# Nanobody variants against an HTH HARE-type domain

The target was an HTH HARE-type domain-containing protein from Bacillaceae.

Target sequence: MAKKTYAIQLLKMVKDSKKAISYEQAAKSLKASNPQLQDTTKNTLGIKNILERFVEIGTMSKTKAGNYK

Starting nanobody (VHH), numbered sequentially along the chain: QVQLVESGGGLVQPGGSLRLSCVASGFSTDPETRRMMGWFRQAPGKEREGLSLIDDSPNPSTSYSDSVKGRFTISRDNAKNTVYLQMNSLKPEDTAVYYCVALEYSGVISGLYWGQGTQVTVSS

Predicted complex (target, then binder):
Amino acid sequence: MAKKTYAIQLLKMVKDSKKAISYEQAAKSLKASNPQLQDTTKNTLGIKNILERFVEIGTMSKTKAGNYK
Amino acid sequence: QVQLVESGGGLVQPGGSLRLSCVASGFSTDPETRRMMGWFRQAPGKEREGLSLIDDSPNPSTSYSDSVKGRFTISRDNAKNTVYLQMNSLKPEDTAVYYCVALEYSGVISGLYWGQGTQVTVSS
């Protein structure tokens, strides 16, 4: 079975947030909602990669502080 | 390798409808690679705007920007490697070049591909 992608869940979670959030906060929240996604540095950096790709294509933006919205 | 071909753009009056199609080919055959597809647009003088994304799950996850939610519907036909954007209740502010996008994911987003775009013009 192909690995589950969390990318659209992550997009919705960031967009539904009232405040811009850091990639660490986004990763923590995603892992809390998805227990199969282990709390590792590798998984957190993968989540940051997804967020940066969304900024690159324009579905998210970054604040001057480096948070995502 | 990956190719995206949009169709369905054109000139339409306000209140009208259009259906965009995007046929994809050349995706990775790796069974661990997942795919998202979607639609973006860019109007003259504005930044590119993400409209909708859909993933490749049997019950797919979708997202919509607030600007099109309720008026636009994304769907896919996996047998044809095609995604669609049904655009209803079109307004002059929907005038833009519409782009199909595809993202390949296998732990990270490993591929990002754009179509050439199709013009949609909403004018009385």

All structures were predicted, and effects on binding were computed from them rather than measured.

## p.Leu103Trp

The mutation p.Leu103Trp was likely a setback. In CDR3, leucine had grazed target Ile57, whereas tryptophan lay against target Arg53. The indole may have been too bulky here, and the starting design remained the incumbent.

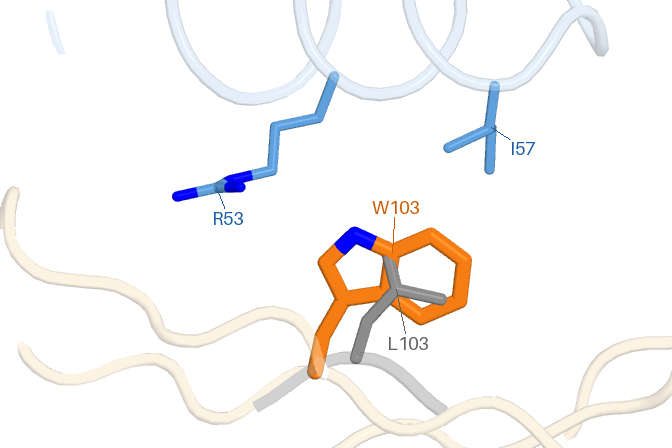
p.Leu103Trp near target Arg53 and Ile57, with the old side chain gray, the new one orange and target residues blue. Each close-up shows one of several predicted models, with close polar atoms joined by dashes; the text follows the consensus of the predictions, so the two can differ.

## p.Met36Val

Relative to the incumbent, p.Met36Val probably bound far better, and it was carried forward. This CDR1 position kept target Ile8 but left Ala7. Binder Tyr105 now reached target Ala7 and hydrogen-bonded to the Tyr6 backbone, while binder Leu112 gained target Arg53. A compact, branched side chain may have let its neighbours settle closer.

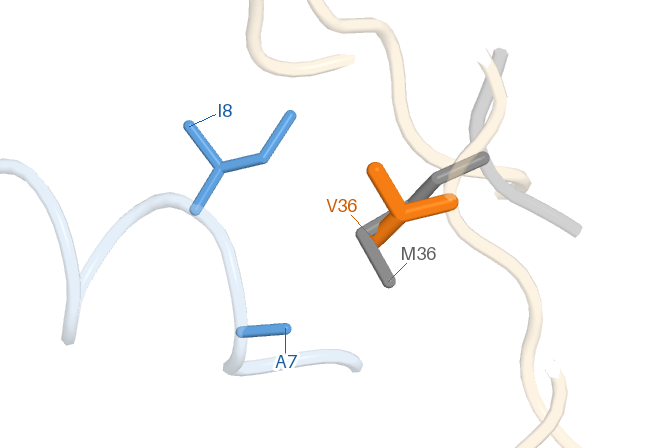
p.Met36Val beside target Ala7 and Ile8.

## p.Ser61Phe

With p.Ser61Phe, the predicted interaction was undermined, and the candidate was dropped. The CDR2 serine had rested on target Ile8, and phenylalanine touched both Ile8 and Gln9. These contacts did not explain the decline.

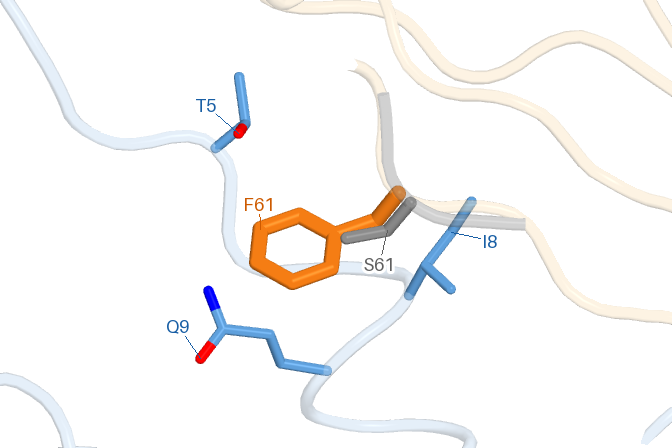
p.Ser61Phe with target Thr5, Ile8 and Gln9.

## p.Asp55Ser + p.Ser61Phe + p.Gly111Thr

The combination p.Asp55Ser + p.Ser61Phe + p.Gly111Thr was likely an improvement and became the incumbent. In CDR2, Ser55 kept target Ile8 but lost the aspartate's hydrogen bond to Thr5, while binder Phe61 spread across target Ile8, Leu11 and Lys12. CDR3 Thr111, like the glycine, only skimmed target Arg53.

The pose shifted, and framework Gly50 formed backbone-to-backbone hydrogen bonds with target Ile57 and Gly58. The phenyl ring, unfavorable alone, may have found a better nonpolar seat in this arrangement, but no single mutation could be credited.

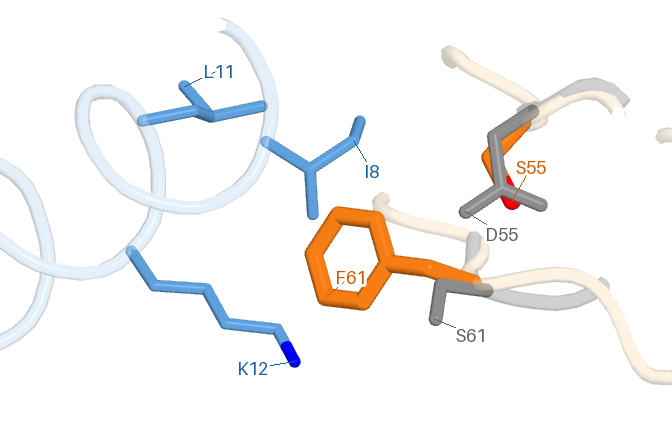
p.Ser61Phe and p.Asp55Ser near target Ile8, Leu11 and Lys12, with the old binder laid onto the new pose.

## p.Leu103Met

Compared with the incumbent, p.Leu103Met probably bound about the same, so leucine stayed. Both side chains rested against target Arg53 and Phe54, suggesting that either medium-sized hydrophobic residue suited this spot.

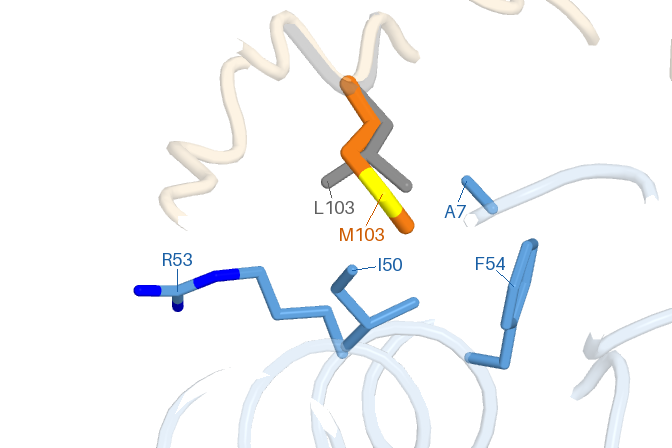
p.Leu103Met among target Ala7, Ile50, Arg53 and Phe54.

## p.Ser55Met + p.Val108Tyr + p.Ser110Ala

Owing to p.Ser55Met + p.Val108Tyr + p.Ser110Ala, the modelled interaction was severely undermined, and no reliable pose emerged. Binder Ser55 had touched target Ile8, and CDR3 Val108 had nestled among target Tyr6, Leu37, Asn43, Gly46 and Ile47. Tyrosine may have overfilled that site, and alanine removed the hydroxyl linking binder Ser110 to target Arg53. None of the three was kept.

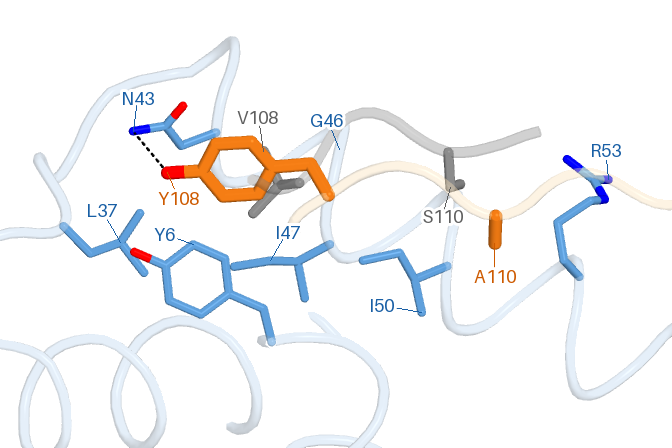
p.Val108Tyr and p.Ser110Ala with target residues including Tyr6, Leu37, Ile47 and Arg53.

## p.Leu53Met + p.Gly107Tyr + p.Leu112Trp

The candidate p.Leu53Met + p.Gly107Tyr + p.Leu112Trp was likely a major setback and could not be placed with confidence. In the incumbent, CDR2 Leu53 met target Phe54 and Thr59, CDR3 Gly107 brushed target Tyr6 and Ile50, and CDR3 Leu112 covered target Arg53, Glu56 and Ile57. Two added aromatics may have crowded the loop, though the effects were inseparable.

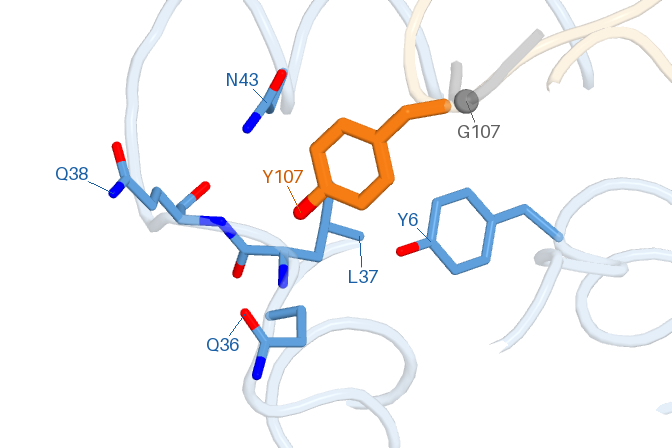
p.Gly107Tyr laid onto the earlier pose, near target Tyr6, Gln36, Leu37, Gln38 and Asn43.

## p.Arg34Tyr + p.Leu103Tyr + p.Val108His

Relative to the incumbent, p.Arg34Tyr + p.Leu103Tyr + p.Val108His probably bound far worse, with no dependable pose. CDR1 Arg34 had only skirted target Lys3, Lys4 and Thr5, whereas binder Leu103 and Val108 had been packed against the target. Larger, more polar rings may have fitted poorly in place of those aliphatic groups.

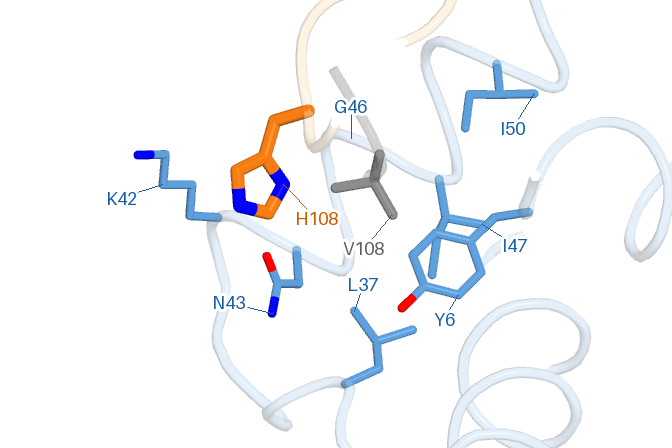
p.Val108His amid target residues including Tyr6, Leu37, Asn43 and Ile47.

## p.Leu103Val + p.Gly107Leu + p.Ser110Asn

With p.Leu103Val + p.Gly107Leu + p.Ser110Asn, the predicted interaction was greatly weakened and its geometry uncertain. Binder Leu103 and Ser110 had both engaged target Arg53. Disturbing that pair, or losing the glycine's backbone freedom, could have unseated CDR3.

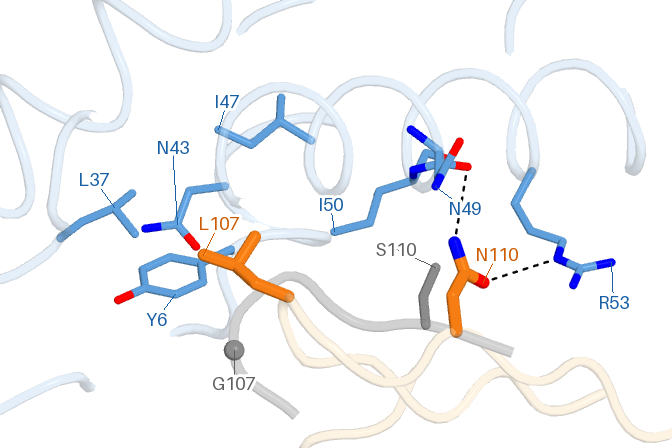
p.Ser110Asn and p.Gly107Leu with target residues including Tyr6, Asn49, Ile50 and Arg53.

## p.Pro31Gln + p.Leu103Gln + p.Gly107Trp

The set p.Pro31Gln + p.Leu103Gln + p.Gly107Trp was likely a large setback and gave no trustworthy complex. CDR1 Pro31 had scarcely reached target Lys3. A polar amide beside target Phe54, or an indole replacing glycine, might have been responsible, but neither was tested alone.

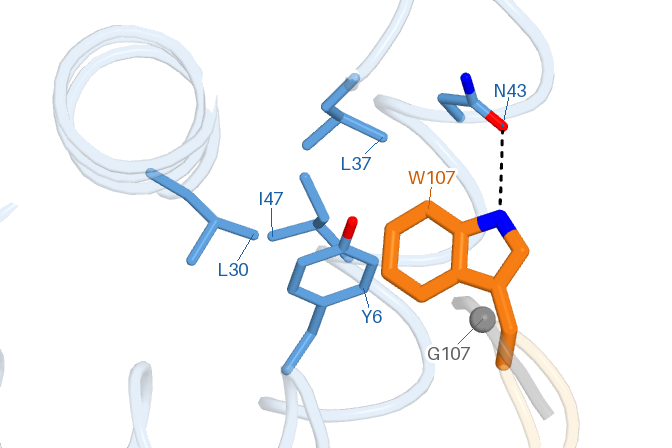
p.Gly107Trp near target Tyr6, Leu30, Leu37, Asn43 and Ile47.

## p.Arg34Asn

Against the incumbent, p.Arg34Asn probably bound about equally and was not adopted. Asparagine leaned on target Lys4, which arginine had only grazed. Binder Tyr105 gained a hydrogen bond to the target Lys4 backbone but left Thr5 and Tyr6, so gains and losses may have cancelled.

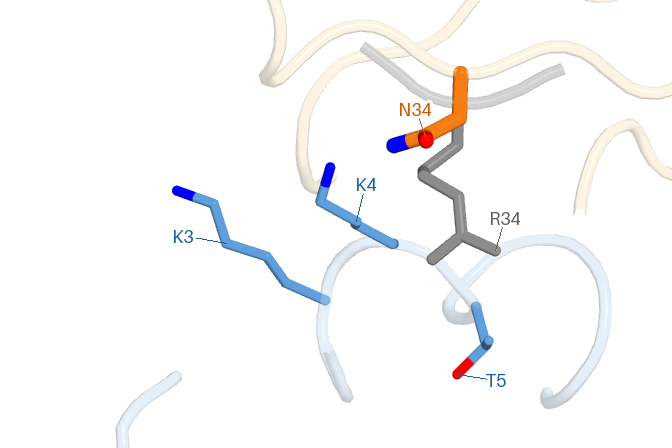
p.Arg34Asn beside target Lys3, Lys4 and Thr5.

## p.Thr111Ser

After p.Thr111Ser, the computed interaction was essentially undisturbed, and threonine stayed. Both residues made only marginal contact with target Arg53, so the methyl group apparently mattered little.

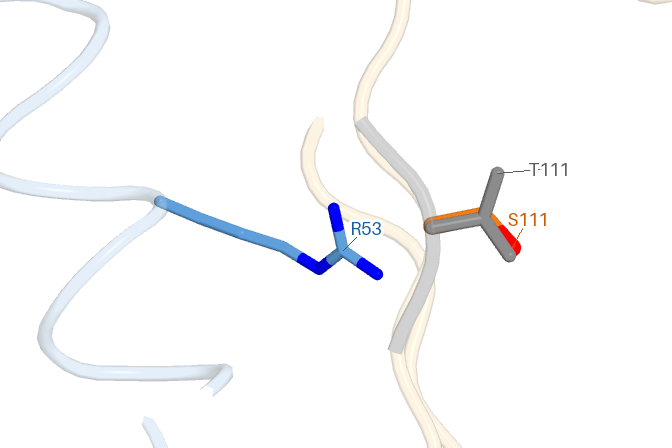
p.Thr111Ser next to target Arg53.

## p.Arg34Phe

The mutation p.Arg34Phe was likely a severe setback. Unlike the peripheral arginine, phenylalanine pressed onto target Thr5 and Ile8, and the pose shifted. Binder Val36 moved from target Ile8 to Ile57, and framework Arg48 and Gly50 lost their hydrogen bonds to target Glu56 and Ile57, respectively. The ring's packing seemingly came at the cost of these anchors.

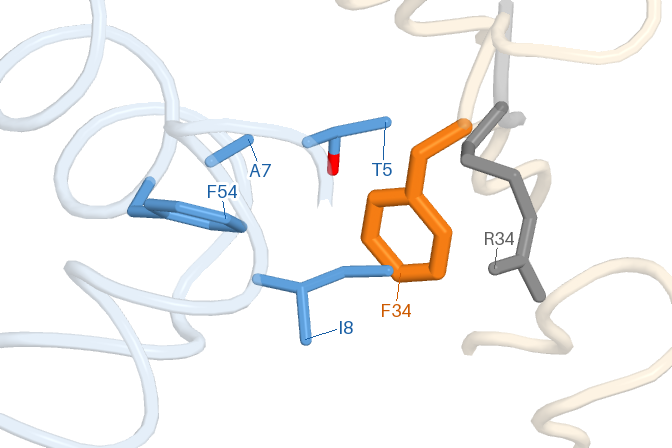
p.Arg34Phe near target Thr5, Ala7, Ile8 and Phe54, with the old binder laid onto the new pose.

## p.Leu53His

Relative to the incumbent, p.Leu53His probably bound far worse. Histidine hydrogen-bonded to target Thr59 but gave up leucine's contact with target Phe54, and binder Gly50 lost its bond to target Ile57. The new polar contact apparently could not replace the hydrophobic packing and backbone pairing.

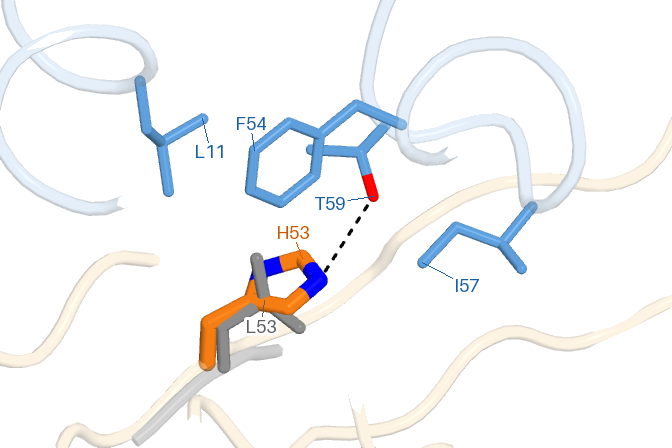
p.Leu53His among target Leu11, Phe54, Ile57 and Thr59.

## p.Val36Leu

Due to p.Val36Leu, the predicted interaction was reinforced, and this candidate became the incumbent. Leucine kept target Ile8 and also reached Phe54, plausibly because it was longer than valine yet, unlike methionine, branched. Binder Glu32 gained a salt bridge to target Lys3, and binder Tyr105 bonded to the target Lys4 backbone. Both contacts had also appeared with p.Leu53His, making the added packing the likelier explanation.

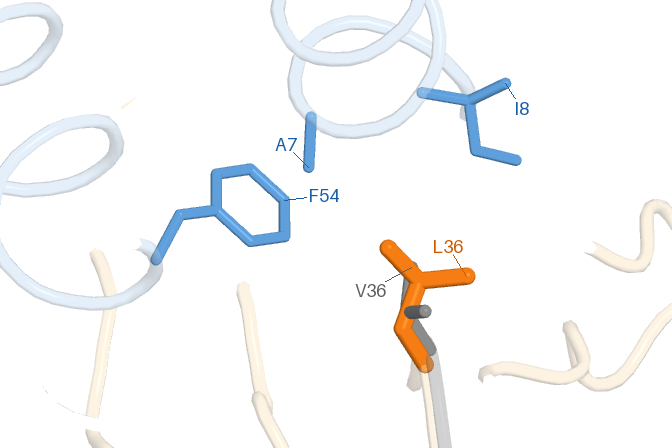
p.Val36Leu with target Ala7, Ile8 and Phe54.

## p.Phe61Leu + p.Ser110Trp + p.Leu112Lys

The combination p.Phe61Leu + p.Ser110Trp + p.Leu112Lys was likely a major setback, leaving the pose unresolved. It removed the ring over target Ile8, Leu11 and Lys12 and the hydroxyl bonded to target Arg53. It also put a positive charge where leucine had lain against that arginine. Any of these could have contributed.

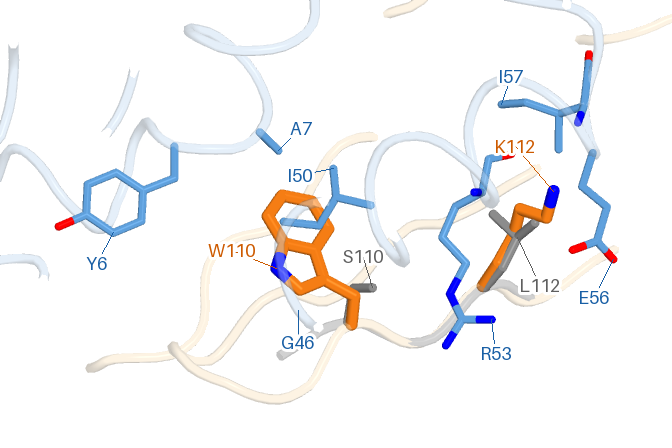
p.Ser110Trp and p.Leu112Lys laid onto the earlier pose, near target residues including Ile50, Arg53, Glu56 and Ile57.

## p.Ser110Tyr

Compared with the incumbent, p.Ser110Tyr probably bound far worse. Tyrosine lay against target Ile50 and Arg53 but lost serine's backbone and side-chain hydrogen bonds to that arginine. The salt bridge from binder Glu32 to target Lys3 also disappeared. Extra packing seemed a poor substitute for these polar links.

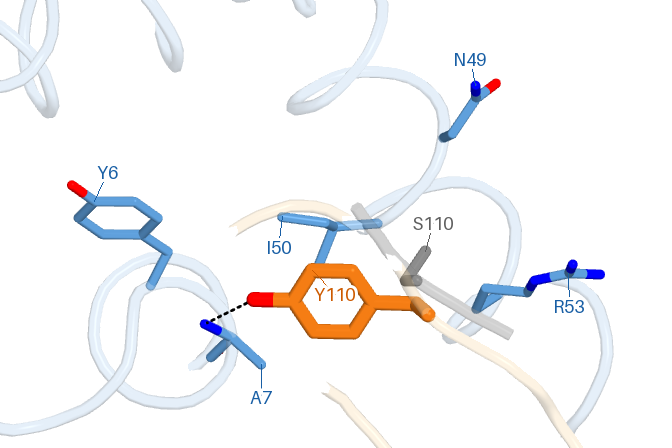
p.Ser110Tyr beside target Tyr6, Ala7, Asn49, Ile50 and Arg53.

## Final design and target preferences

The best design carried p.Met36Leu + p.Asp55Ser + p.Ser61Phe + p.Gly111Thr. It was predicted to bind far better than the start, with a confidently modelled interface.

Final sequence: QVQLVESGGGLVQPGGSLRLSCVASGFSTDPETRRLMGWFRQAPGKEREGLSLISDSPNPFTSYSDSVKGRFTISRDNAKNTVYLQMNSLKPEDTAVYYCVALEYSGVISTLYWGQGTQVTVSS

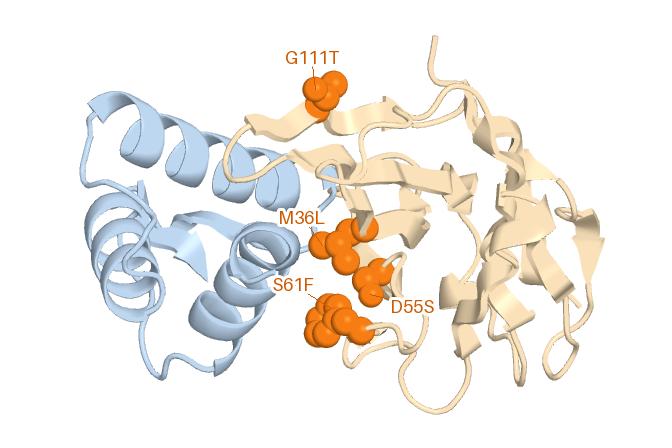
The final complex, with the target pale blue, the binder pale orange and side chains differing from the start as orange spheres.

The predictions favored hydrophobic coverage of target Ile8, Leu11 and Phe54. On the binder, this meant a branched aliphatic residue at 36, preferably leucine, together with leucine at 53 and leucine or methionine at 103. Binder Phe61 was favored only in company with Ser55 and Thr111.

Target Arg53 was best served by a small hydrogen-bonding serine at binder position 110, with binder Leu103 and Leu112 packed alongside. Framework Arg48 and Gly50 held the target backbone from Glu56 to Gly58. Binder Glu32 and Tyr105 engaged the target's N-terminal lysines, and the compact binder Val108 sat by target Tyr6 and Ile47.

On the binder, the predictions tolerated Asn34 and Ser111 but disfavored Phe34, His53, Trp103 and Tyr110, although each of those rings made a new contact. Enlarging Gly107 or Val108, or replacing Leu112, also looked risky, though that evidence came only from combined mutations.